The target is a winged helix-turn-helix domain-containing protein from Halobacteriales.

Target sequence: MSERQPAEWMCNLDERIMELLKREGWATARHIERTMRMNASKGRSYERLRMLTYAGLVAPIFEDSTMYELTREGQMYLAGELDAQHQPRPNPQAV

Starting antibody Fv, numbered sequentially along each chain: VH: EVQLVQSGAEVKKPGSSVKVSCKASGYNFRVYSMHWVRQAPGQGLEWIGYILAIIDIKKYAQKFQGRVTLTSDKSTSTAYMELSSLRSEDTAVYYCARVRPTEGYMGVWGQGTTVTVSS VL: DIQMTQSPSSLSASVGDRVTITCRASEHVANFVSWYQQKPGKVPKLLIYNANNLYEGVPSRFSGSGSGTDFTLTISSLQPEDVATYYCQHDLFMRYTFGQGTRLEIK

All structures and binding changes here are computational predictions, not measurements.

With lysine in place of VL Met94, predicted affinity is higher, and this variant becomes the running best. Both side chains only graze target Gly56 and Glu73 from CDR-L3. A positive charge near Glu73 may help, though no salt bridge appears and several VH contacts also shift.

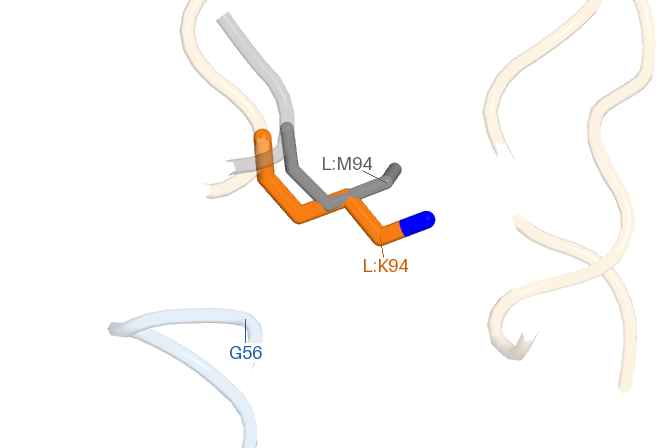
VL Met94 (gray) and its lysine replacement (orange), with target Gly56 (blue). Each close-up shows one of several predicted models, with close polar atoms joined by dashes; the description keeps to bonds found in a majority of the models.

Glutamate in place of VH Thr102 is strongly disfavored by the calculation. The CDR-H3 threonine rests against target Glu69, so repulsion between two carboxylates is plausible, but the variant cannot be positioned reliably enough to check.

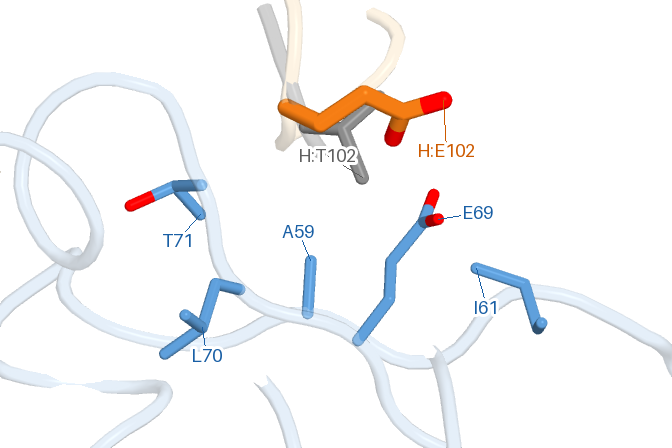
Glutamate in place of VH Thr102, overlaid on the earlier pose near target Glu69 and Thr71.

Arginine in place of VH Lys58 is predicted to be neutral and is not kept. The CDR-H2 lysine brushes target Tyr54 and Ala94. The arginine hydrogen-bonds to Ala94, but backbone to backbone, which requires no particular side chain.

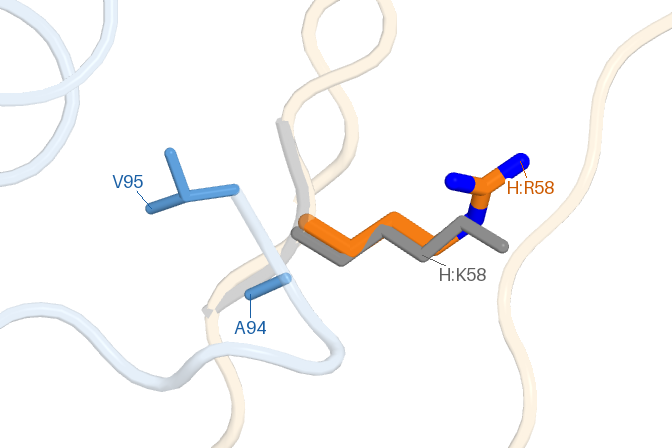
Arginine in place of VH Lys58, with target Ala94 and Val95.

Phenylalanine in place of VL Leu92 weakens the modelled interaction. Either residue sits against target Leu82, but neighboring VL Phe93 loses its packing on target Glu73. The extra ring may disturb CDR-L3 without finding a new partner.

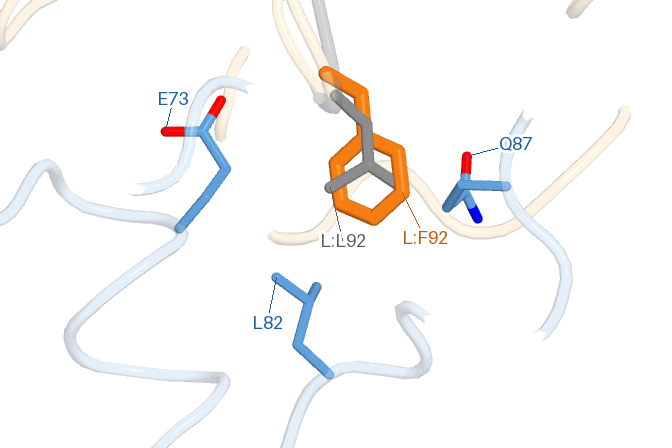
Phenylalanine in place of VL Leu92, with target Glu73, Leu82 and Gln87.

Glycine in place of VH Leu52, together with glutamate in place of VH Asp56, gives much lower predicted affinity. The leucine's packing on target Pro60 disappears, as do the aspartate's faint contacts with target Arg50 and Ala94, and VH Ile55 loses its backbone hydrogen bond to Arg50. Glycine could both remove hydrophobic surface and loosen CDR-H2, but the two substitutions cannot be judged separately.

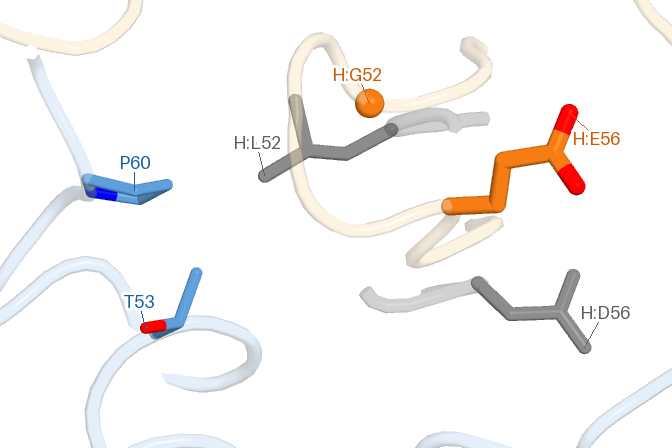
Glycine and glutamate in place of VH Leu52 and Asp56, with target Thr53 and Pro60.

Methionine in place of VL Leu92 is predicted to be deleterious. It still meets target Leu82, so the contacts do not explain the loss. Taken with the phenylalanine result, this suggests that leucine's compact shape matters beyond its hydrophobicity.

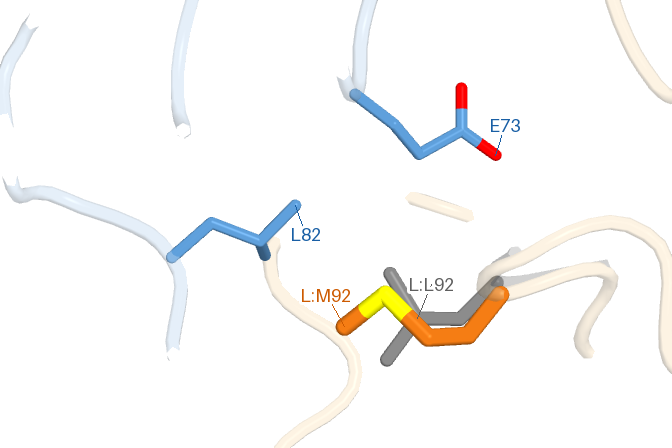
Methionine in place of VL Leu92, with target Glu73 and Leu82.

Phenylalanine in place of VL Asp91 leaves predicted affinity about the same, so the aspartate stays. It forms a salt bridge with target Arg72 but lies close to the like charge of target Glu73, whereas the ring only skims both. Losing an attraction and a repulsion together may even out. The variant also gains a hydrogen bond from VL Asn31 to Arg72 and a salt bridge from VL Lys94 to Glu73.

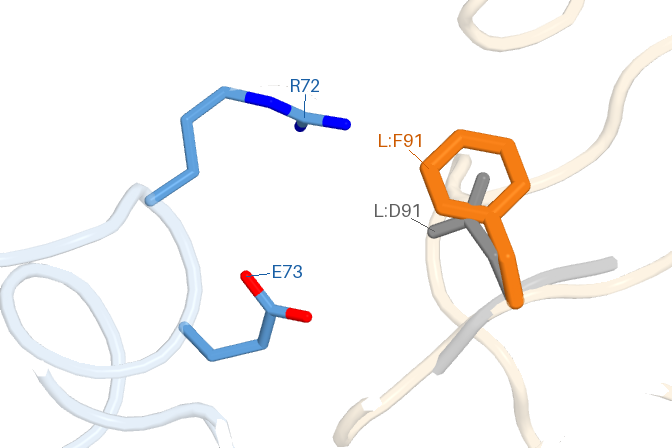
Phenylalanine in place of VL Asp91, with target Arg72 and Glu73.

Aspartate in place of VL Asn31 is favored by the calculation and joins VL Lys94 in the running best. The CDR-L1 asparagine has no stable target contact, while the aspartate forms a salt bridge with target Arg72. VL Asp91 gives up its own bridge to that arginine, and VL Ala30 leaves target Met76. Position 31 may simply be the better place from which to pair with Arg72.

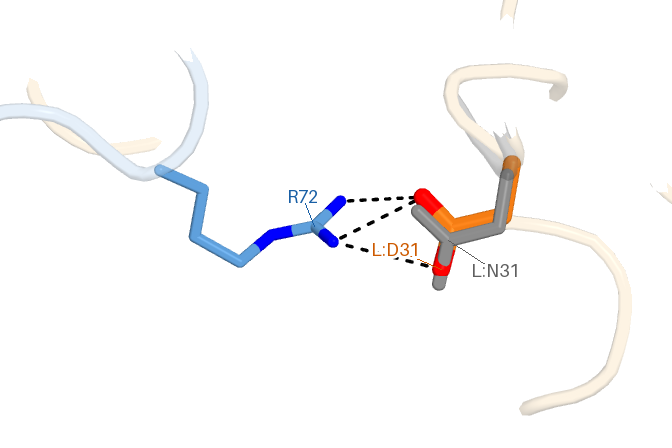
Aspartate in place of VL Asn31, with target Arg72.

With tyrosine in place of VL Phe32, the modelled interaction gets much weaker. The phenylalanine lies against target Arg72, Glu73 and Met76. Tyrosine adds a hydrogen bond to the Glu73 backbone but loses Met76, and VL Asn50 loses its hydrogen bond to Arg72. Accommodating the hydroxyl probably shifts the ring at a cost the new bond cannot repay.

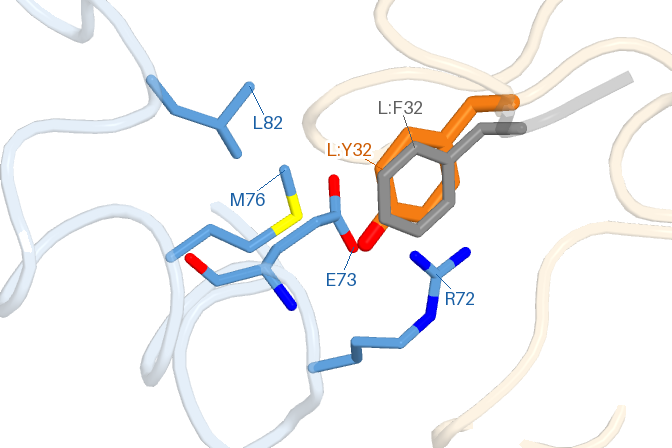
Tyrosine in place of VL Phe32, with target Arg72, Glu73 and Met76.

Arginine in place of VH Lys58, now on the updated running best, again makes little predicted difference and is dropped. Here the lysine has the backbone hydrogen bond to target Ala94, and the arginine packs against that residue instead.

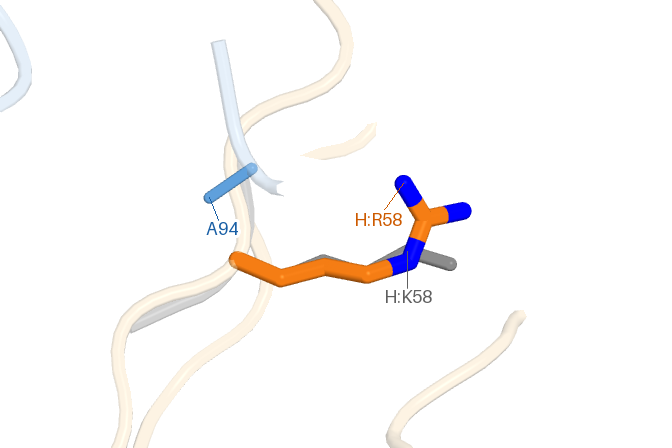
Arginine in place of VH Lys58, with target Ala94.

Valine in place of VL Phe93 is predicted to be highly deleterious, and the model finds no trustworthy arrangement of the complex. The phenylalanine contacts target Leu57, Glu73, Leu82, Asp83, Ala84 and Gln87, and its backbone hydrogen-bonds to Glu73. A short, branched valine presumably cannot fill that pocket.

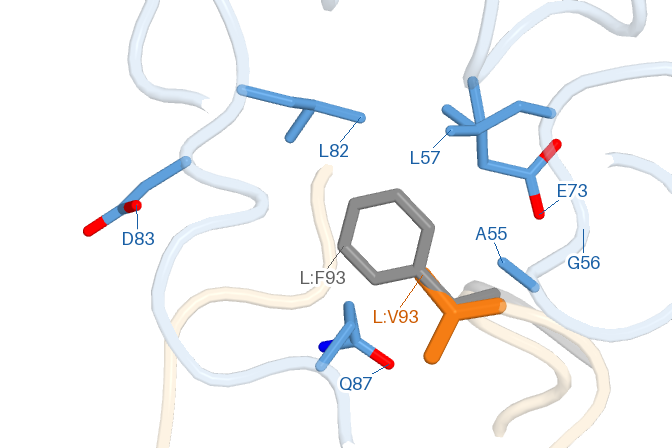
Valine in place of VL Phe93, overlaid on the earlier pose near target Leu57, Glu73, Leu82 and Gln87.

Glutamine in place of VH Asn28 is neither favored nor disfavored by the calculation and is not retained. The CDR-H1 asparagine hydrogen-bonds to and leans on target Glu63, while the longer amide hardly engages it. That bond appears to be worth little alone.

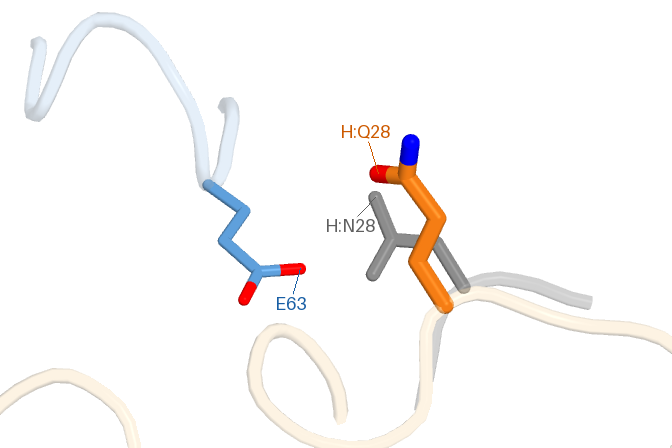
Glutamine in place of VH Asn28, with target Glu63.

Serine in place of VH Lys59 sharply lowers predicted affinity. Lysine lies along target Tyr54 and hydrogen-bonds to its backbone, and serine seems too short to do either. CDR-H1 contacts with target Glu63 also go, and new packing elsewhere evidently does not compensate.

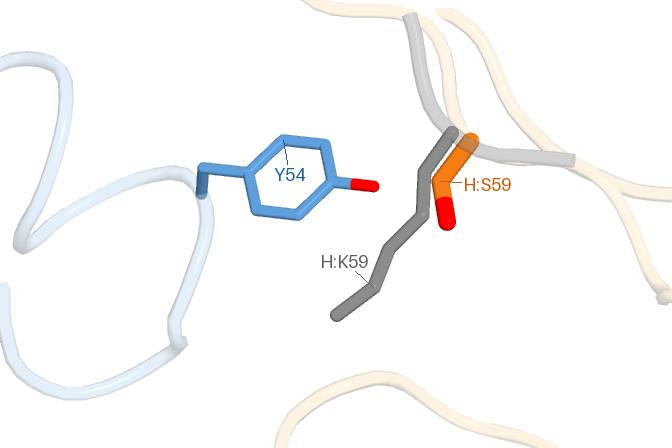
Serine in place of VH Lys59, with target Tyr54.

Glutamine in place of VL Lys94 makes the modelled interaction far weaker. Both residues pack against target Gly56, while contacts elsewhere are both gained and lost. Since lysine outperforms both methionine and glutamine, its charge near target Glu73 is a reasonable explanation, though the direct contacts do not establish it.

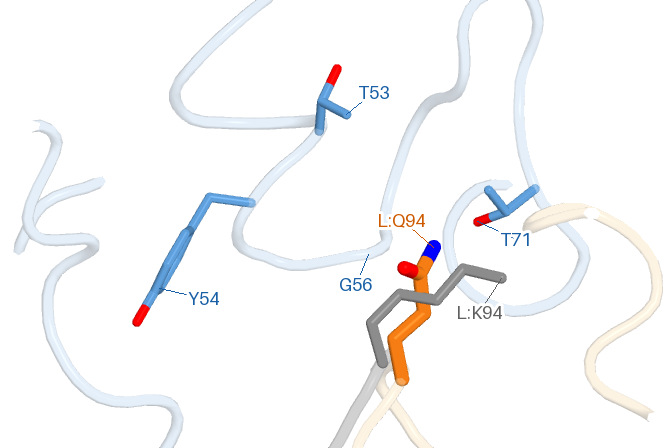
Glutamine in place of VL Lys94, with target Thr53, Tyr54, Gly56 and Thr71.

Serine in place of VH Asn28, combined with leucine in place of VH Ile57, is predicted to be beneficial, and both enter the running best. Serine keeps the hydrogen bond to target Glu63, and leucine keeps the packing on target Thr53 and Tyr54 while leaving Arg50. VH Ile55 loses some packing, but VL Lys94 gains a salt bridge with target Glu73. The benefit may come from a small repositioning of the interface, and neither substitution can be credited alone.

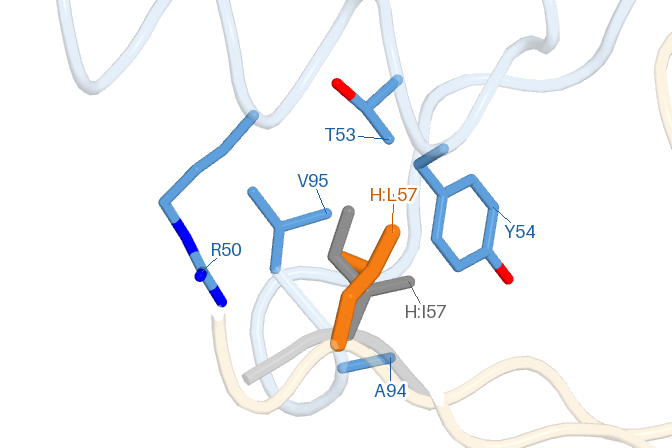
Leucine in place of VH Ile57, with target Arg50, Thr53 and Tyr54.

Phenylalanine in place of VH Leu57 is heavily disfavored by the calculation. The ring keeps target Tyr54 but trades Thr53 for Ala94, and VL Lys94 loses its contacts with target Gly56 and Glu73. The added bulk may shift the binder enough to affect the other chain.

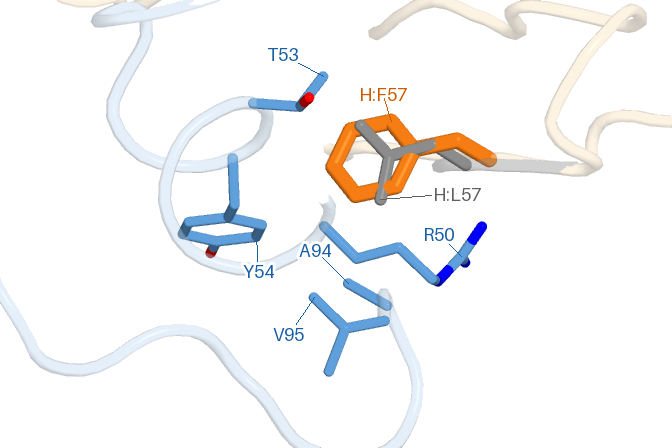
Phenylalanine in place of VH Leu57, with target Thr53, Tyr54 and Ala94.

With tryptophan in place of VH Lys59 and asparagine in place of VL Leu92, predicted affinity is much lower. The original residues engage target Tyr54 and Leu82, respectively, and the variant yields no dependable structure. Both positions are sensitive to other substitutions, so either or both could be responsible.

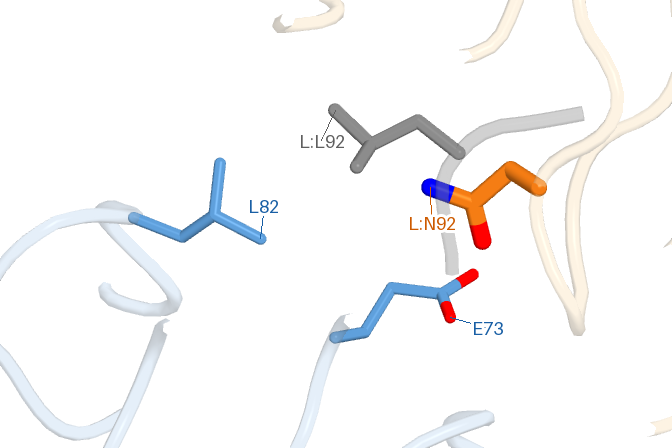
Asparagine in place of VL Leu92, overlaid on the earlier pose near target Glu73 and Leu82.

The overall best design carries VH Ser28, VH Leu57, VL Asp31 and VL Lys94. Its predicted affinity is much higher than the starting design's, and its interface is modelled with confidence.

Its sequence: VH: EVQLVQSGAEVKKPGSSVKVSCKASGYSFRVYSMHWVRQAPGQGLEWIGYILAIIDLKKYAQKFQGRVTLTSDKSTSTAYMELSSLRSEDTAVYYCARVRPTEGYMGVWGQGTTVTVSS VL: DIQMTQSPSSLSASVGDRVTITCRASEHVADFVSWYQQKPGKVPKLLIYNANNLYEGVPSRFSGSGSGTDFTLTISSLQPEDVATYYCQHDLFKRYTFGQGTRLEIK

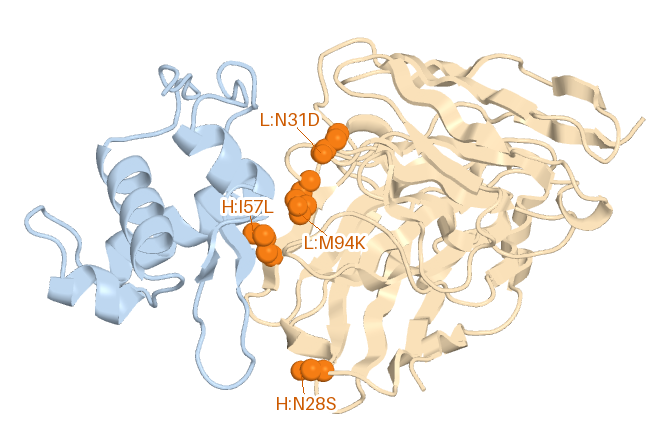
The final complex, with the target pale blue, the binder pale orange and the substituted side chains as orange spheres.

On VL, the predictions favor complementary charges around target Arg72 and Glu73: an acid at position 31 and a lysine at 94. They also favor phenylalanine at 32 against target Met76, leucine at 92 against target Leu82, and phenylalanine at 93 in the adjoining pocket.

On VH, they favor lysine at 59 reaching the backbone of target Tyr54, an aliphatic residue at 57 against target Thr53 and Tyr54, and probably leucine at 52 against target Pro60. VH positions 28 and 58 and VL position 91 tolerate the substitutions tried.

The calculations argue against an acid at VH 102 beside target Glu69, shortening VL Phe93 or VH Lys59, removing the charge at VL 94, adding a hydroxyl to VL Phe32, or putting an aromatic ring at VH 57 or VL 92.